Q: Which surface of the target does this binder cover? The target is a putative pterin-4-alpha-carbinolamine dehydratase from Rubellimicrobium, and the design is a 75-residue minibinder.

Target: MPDLLSEAERQELLPPLGEAGWGADPDTDALRKIWKFRSFSEAWAFMSRVALLAEKRNHHPDWRNVYNVVDLRLTTHDAGGLTRLDTDMAAVIDRYAGAAEVQRDLAQEIQCLCQVQRPGHSNGPA

Starting binder: GLSPRNAAKIRGLKEDLEEVMEDGHFPARSAKLVRKILETSMKILEADAESEEEKEEIKREFEKLKEMFEKFLAQ

This is the structural model for those sequences.
């Protein structure tokens, strides 16, 4: 089990993740990020890549998916907070997401995010 | 041919699968996960396909991925 991030590691590793859209979770020492994809198919493809990564690293995110929106949290529960396992995975997950839209307002309800009208698609929310 | 979006999704999944196969350790539960991801992803991309030709190409691409993975497991 890796150790909690030191203060030096926090100062080095967290600011770039913040610039990428990772924020603090108000309830725990955790990283949280929300993406909005063009379709469920694109969200599924993203989640499939994250699932394989989680199995490879034996480290699994806490996440929700509603239609084209993925809300994902990383923390190391056994350590009681953020470790290098979390920050390393966050960087890889960002690569998987590519150019997907990042929702920086982490207080917004996920159902509200997925109801935004999409080009060429008239079906309601999931 | 594949739409650019579906081609990118299949390419990404192939890259990730190759990384899993390079790990050297592969517990049985992970094999079941990979098979399920491949089957489910194929069905979702088929449903999103723009033509019957694209559906057939998606099937062929996923058959290649399944064969690659099963060959790895047989080692």

A: It covers a mostly helical stretch of the target from R38 to K56, where hydrophobic F40, W44, A45 and L52 lie among charged E42, R49 and E55. The binder's first helix makes largely polar contacts there, while its second supplies much of the hydrophobic packing. All structures and binding effects discussed here are computed predictions, not laboratory measurements.

Q: True or false: D to Y at position 16 strengthens binding.

A: False; predicted binding gets weaker. D16, on the binder's first helix, rests against target R49 and forms a salt bridge with it. The tyrosine variant cannot be placed reliably, so its contacts are unknown, though the ring may be too bulky here. The starting design remains the current lead.

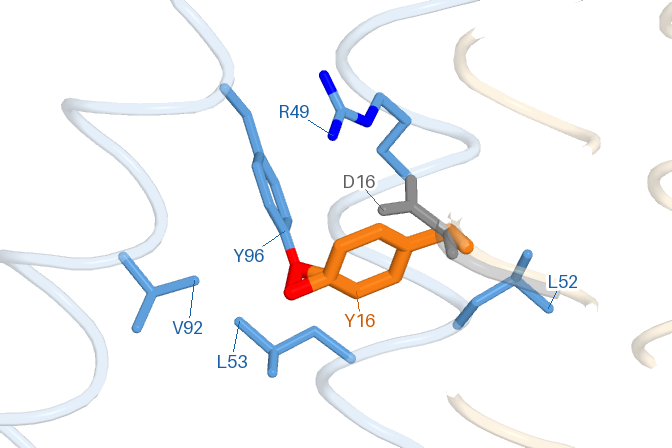
D to Y at position 16, with the old side chain gray, the new one orange, and target residues including R49, L52 and Y96 blue. Each close-up shows one of several predicted models, with close polar atoms joined by dashes; the text counts only contacts that most of the models share.

Q: I need a binder at least as good as the current lead. Does I to A at position 37 clear that bar?

A: No, it is predicted to fall short. I37, on the binder's second helix, packs against target L52. Alanine probably leaves too little side chain for that contact, although this variant has no dependable bound structure to confirm it.

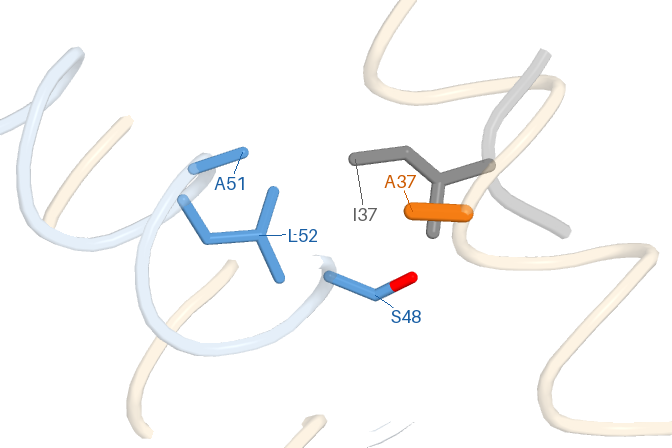
I to A at position 37, near target S48, A51 and L52.

Q: Is D to S at position 16 an upgrade?

A: Yes, a large predicted upgrade, and it becomes the current lead. Serine still lies against target R49, with a hydrogen bond replacing the salt bridge. Target R49 also gains a backbone hydrogen bond from binder G12 and a salt bridge with binder E15, while binder E19 gains a backbone hydrogen bond to target K56. A small polar residue may let the whole helix settle more favorably.

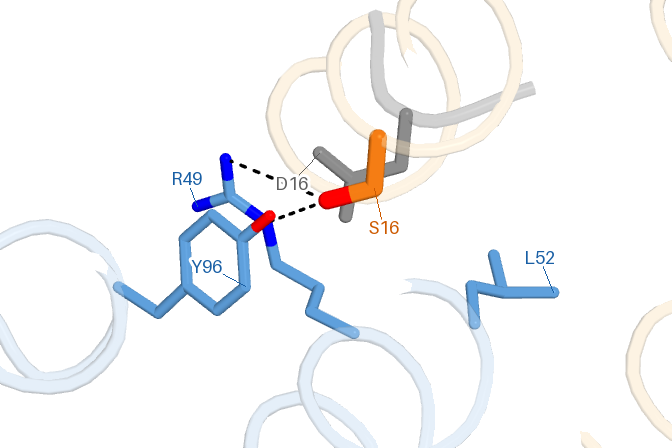
D to S at position 16, near target R49, L52 and Y96.

Q: True or false: E to V at position 19 would cost the binder some binding.

A: True, and the predicted loss is large. In the current lead, first-helix E19 makes a salt bridge with target R95, a hydrogen bond to target Y96 and a backbone hydrogen bond to target K56. The variant's placement is uncertain, but valine's side chain offers neither charge nor hydrogen bonding, which likely matters.

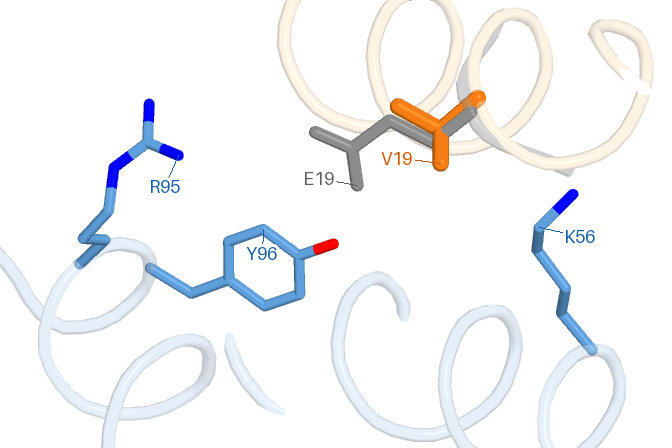
E to V at position 19, near target K56, R95 and Y96.

Q: Does R to V at position 5 make this a weaker binder?

A: No, predicted binding is about the same. In the current lead this first-helix arginine only grazes target E42, as does valine, so there seems little to lose. Binder I37 picks up contact with target S48, but the mutation is not kept.

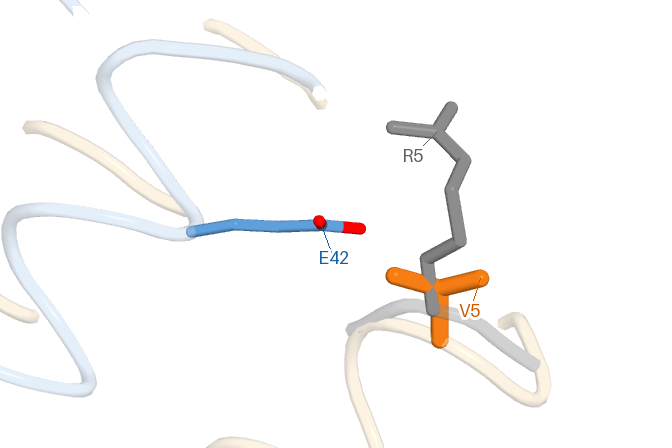
R to V at position 5, near target E42.

Q: True or false: I to V at position 44 strengthens binding.

A: True, predicted binding improves, making this the current lead. On the second helix, isoleucine contacts target S41 and W44, and valine reaches target F40 as well. Binder L13 and I37 now meet target S48, and binder S16 meets target L52. The benefit may come from a subtle reseating across the interface.

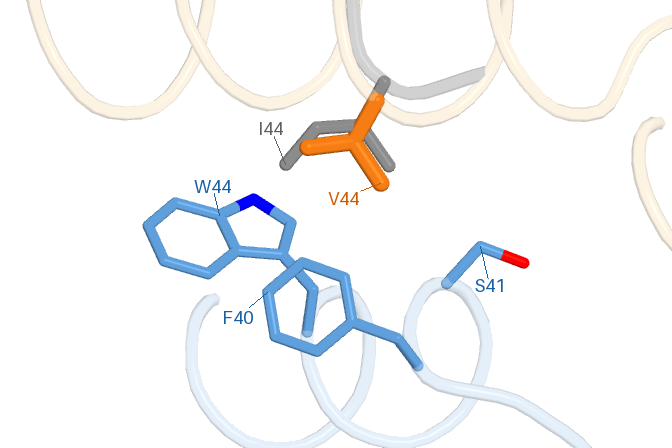
I to V at position 44, near target F40, S41 and W44.

Q: Is the variant with V to E at position 20 at least as good as the current lead?

A: No, it is predicted to fall far short. First-helix V20 sits against target L52, whereas glutamate lies against target K56. Binder D23 gains a salt bridge to that lysine, but binder E22 loses its own, binder E15 loses its bridge to target R49, and binder V34 leaves target L52. A charge here probably disrupts the hydrophobic cover over that leucine.

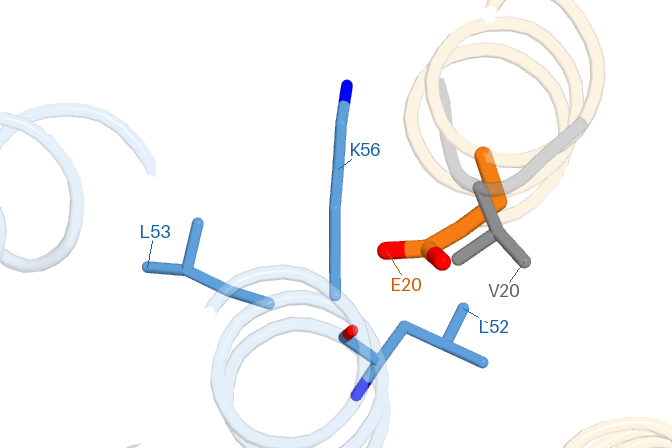
V to E at position 20, near target L52, L53 and K56.

Q: Is L to F at position 33 an upgrade?

A: No, more of a predicted sidegrade. Leucine on the second helix leans on target E55, and phenylalanine adds contact with target A51 to no evident benefit. The current lead keeps leucine.

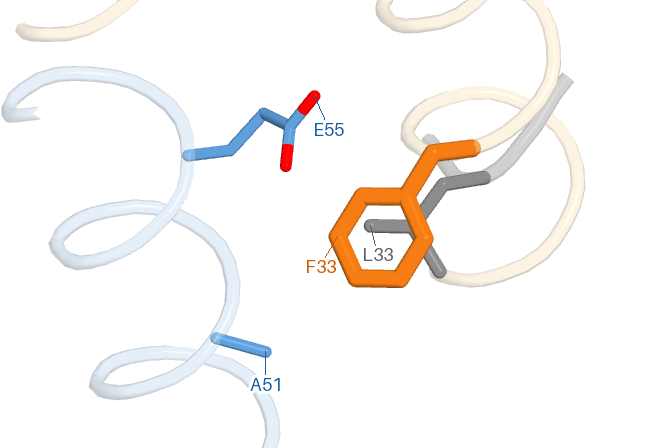
L to F at position 33, near target A51 and E55.

Q: True or false: I to V at position 37 would cost some binding.

A: True, binding is predicted to drop. Isoleucine spans target S48 and L52, while valine retains only S48, suggesting that reach matters here. Binder R5 also loses its packing against target R38.

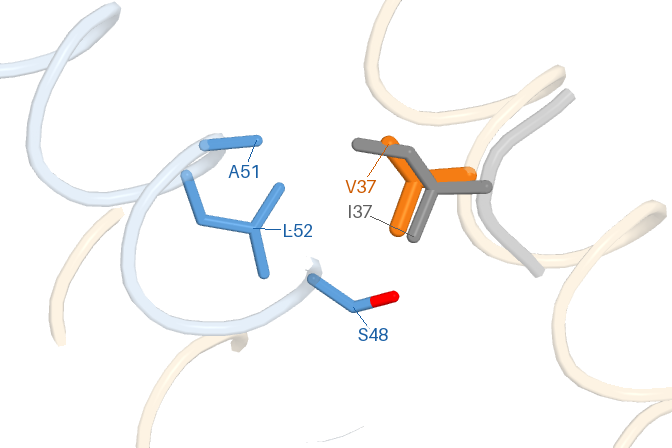
I to V at position 37, near target S48, A51 and L52.

Q: Does V to Y at position 44 weaken the binder?

A: No, computed binding is essentially unchanged. Tyrosine keeps valine's contacts with target F40 and W44 but drops S41, and binder L13 and I37 come away from target S48. The site apparently accepts a large ring, so small size alone cannot explain valine's advantage over isoleucine. Valine stays.

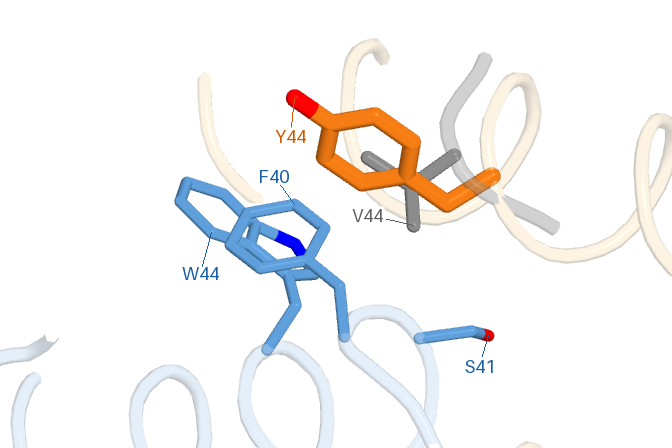
V to Y at position 44, near target F40, S41 and W44.

Q: True or false: I to S at position 37 strengthens binding.

A: False; predicted binding gets much weaker. Where isoleucine packs against target S48 and L52, serine merely brushes S48. It is probably both too short and too polar to partner the leucine.

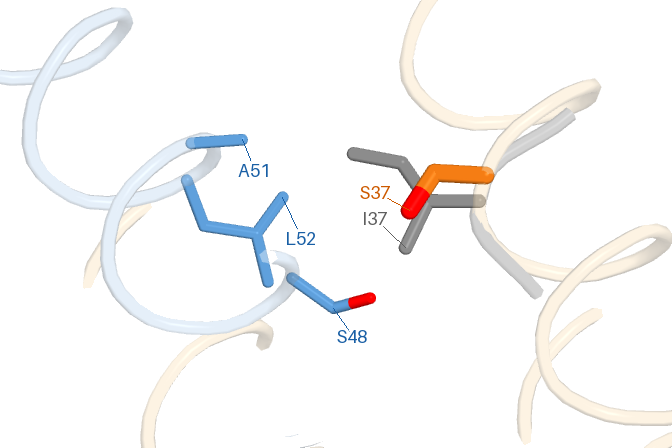
I to S at position 37, near target S48, A51 and L52.

Q: I need to at least match the current lead. Does I to L at position 37 manage that?

A: Yes, it is predicted to match it, though isoleucine is retained. Leucine preserves contact with target S48 and L52, even as binder R5 stops packing against target R38 and binder L13 against target S48. Taken with alanine, valine and serine, this suggests a need for a hydrophobic side chain long enough to reach target L52.

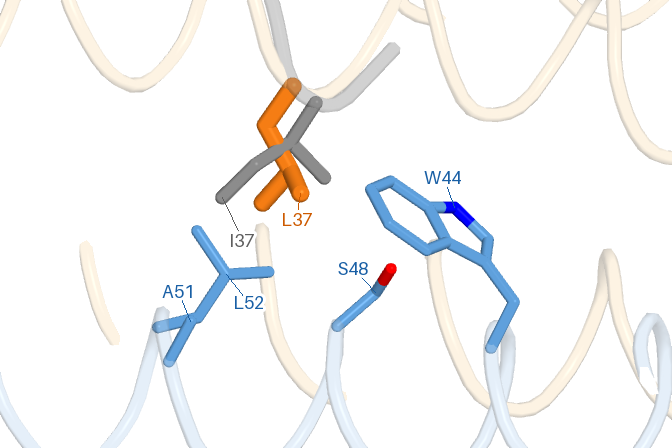
I to L at position 37, near target W44, S48, A51 and L52.

Q: Is L to Y at position 45 an upgrade?

A: Yes, a predicted upgrade, and it becomes the current lead. The second-helix leucine has no consistent target contact, whereas tyrosine reaches target A45, plausibly covering surface that the small alanine leaves open. Binder R5 also gains a hydrogen bond to target S39. The gain comes despite binder D48 nearing the like-charged target E42, and binder L13, I37 and S41 losing interactions with target S48.

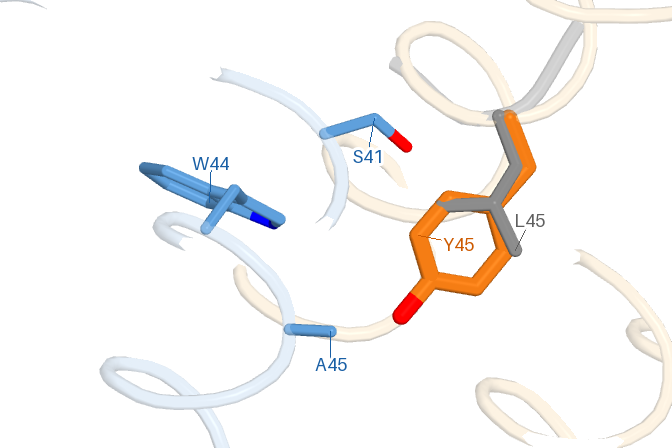
L to Y at position 45, near target S41, W44 and A45.

Q: True or false: E to Q at position 22 would cost some binding.

A: False; predicted binding is retained. First-helix E22 forms a salt bridge with target K56, and glutamine makes no lasting contact, so that bridge appears dispensable. The mutation is not carried forward.

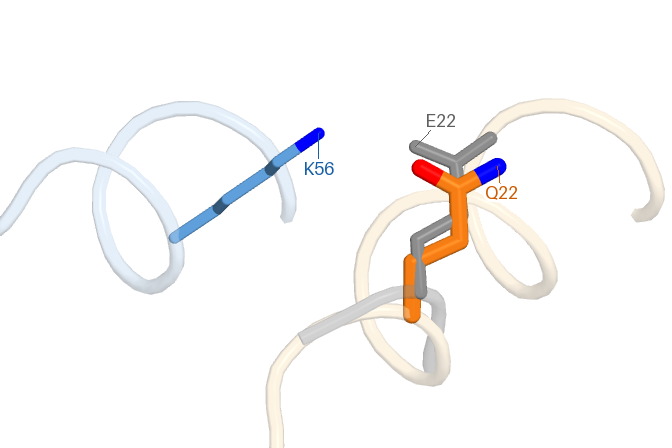
E to Q at position 22, near target K56.

Q: Does M to L at position 42 make this a weaker binder?

A: No, modelled binding is about the same. Neither residue at this second-helix position steadily engages the target, which probably explains the tolerance. Methionine stays.

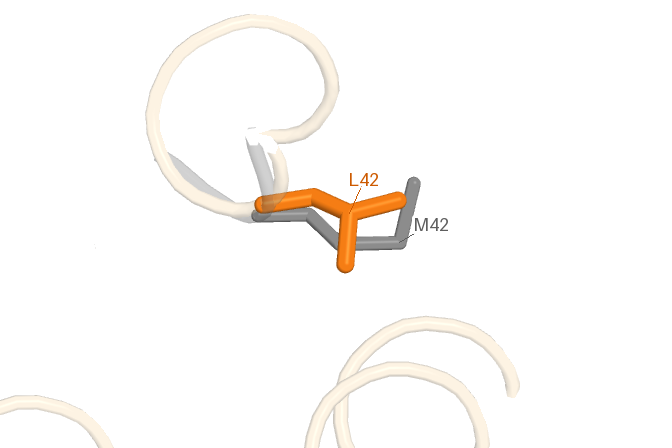
M to L at position 42, with no target residue close enough to be drawn.

Q: True or false: K to R at position 9 strengthens binding.

A: False; binding is predicted to weaken. On the first helix, both residues hydrogen-bond to target S41 and form a salt bridge with target E42. Lysine, however, packs against target E42 and A45, while arginine shifts onto S41. Binder V44 loses target F40, binder R5 moves its packing from target R38 to E42, and binder D48 trades packing for a hydrogen bond at target S41. Arginine's broader tip may fit less well despite its equal charge.

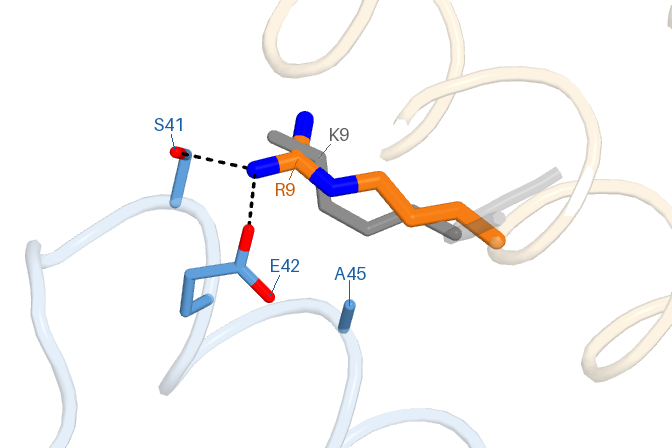
K to R at position 9, near target S41, E42 and A45.

Q: With the current lead as the bar, does V to I at position 20 clear it?

A: Yes, it draws level in the predictions, without replacing the current lead. Isoleucine keeps valine's contact with target L52 and adds K56, while binder D48 switches from packing to hydrogen bonding at target S41. Given the glutamate result, staying on target L52 seems to be what counts.

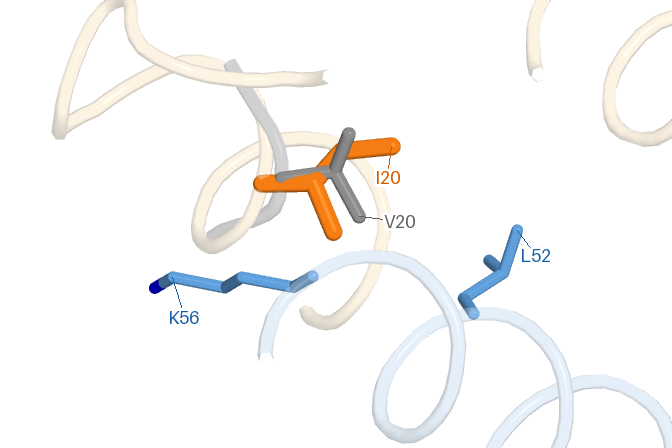
V to I at position 20, near target L52 and K56.

Q: Is L to Y at position 13 an upgrade?

A: No, a large predicted downgrade. First-helix L13 only skims target S48, R49 and L52. Tyrosine presses against target S48, while binder R5 loses its hydrogen bond to target S39 and its salt bridge with target E42. Binder D48 also moves away from target E42. The ring may wedge that end of the interface open.

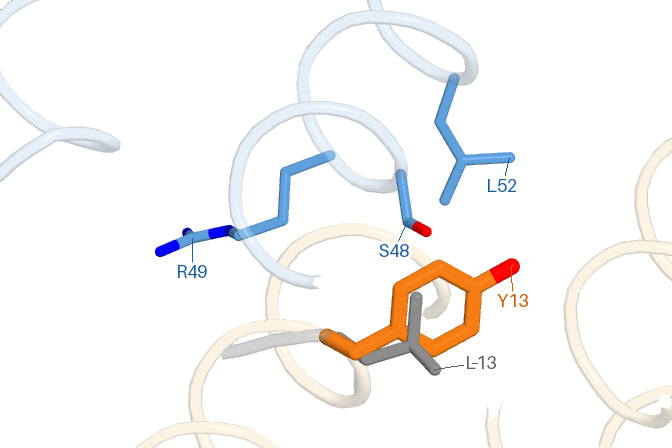
L to Y at position 13, near target S48, R49 and L52.

Q: Which design comes out best overall?

A: The one carrying D to S at position 16, I to V at position 44 and L to Y at position 45. It is predicted to bind far better than the start, with a confidently modelled interface.

Final binder: GLSPRNAAKIRGLKESLEEVMEDGHFPARSAKLVRKILETSMKVYEADAESEEEKEEIKREFEKLKEMFEKFLAQ

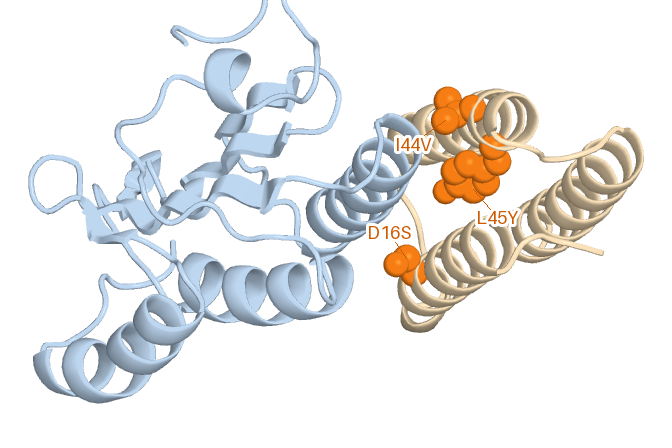
The whole final complex, with the target pale blue, the binder pale orange and side chains that differ from the start as orange spheres.

Q: What does this target want from a binder?

A: On the binder's first helix, the predictions favor lysine at position 9 against target S41, E42 and A45, a small polar serine at 16 beside target R49, and glutamate at 19 near target K56 and Y96. Around target L52 they favor hydrophobic cover, with valine or isoleucine at binder position 20 and isoleucine or leucine at 37. Further along the second helix, valine or tyrosine at 44 suits target F40 and W44, and tyrosine at 45 reaches target A45. Binder positions 5, 22, 33 and 42 tolerate the mutations tried.

The predictions argue against tyrosine at binder positions 13 and 16, arginine at 9, valine at 19, a negative charge at 20 and shorter side chains at 37.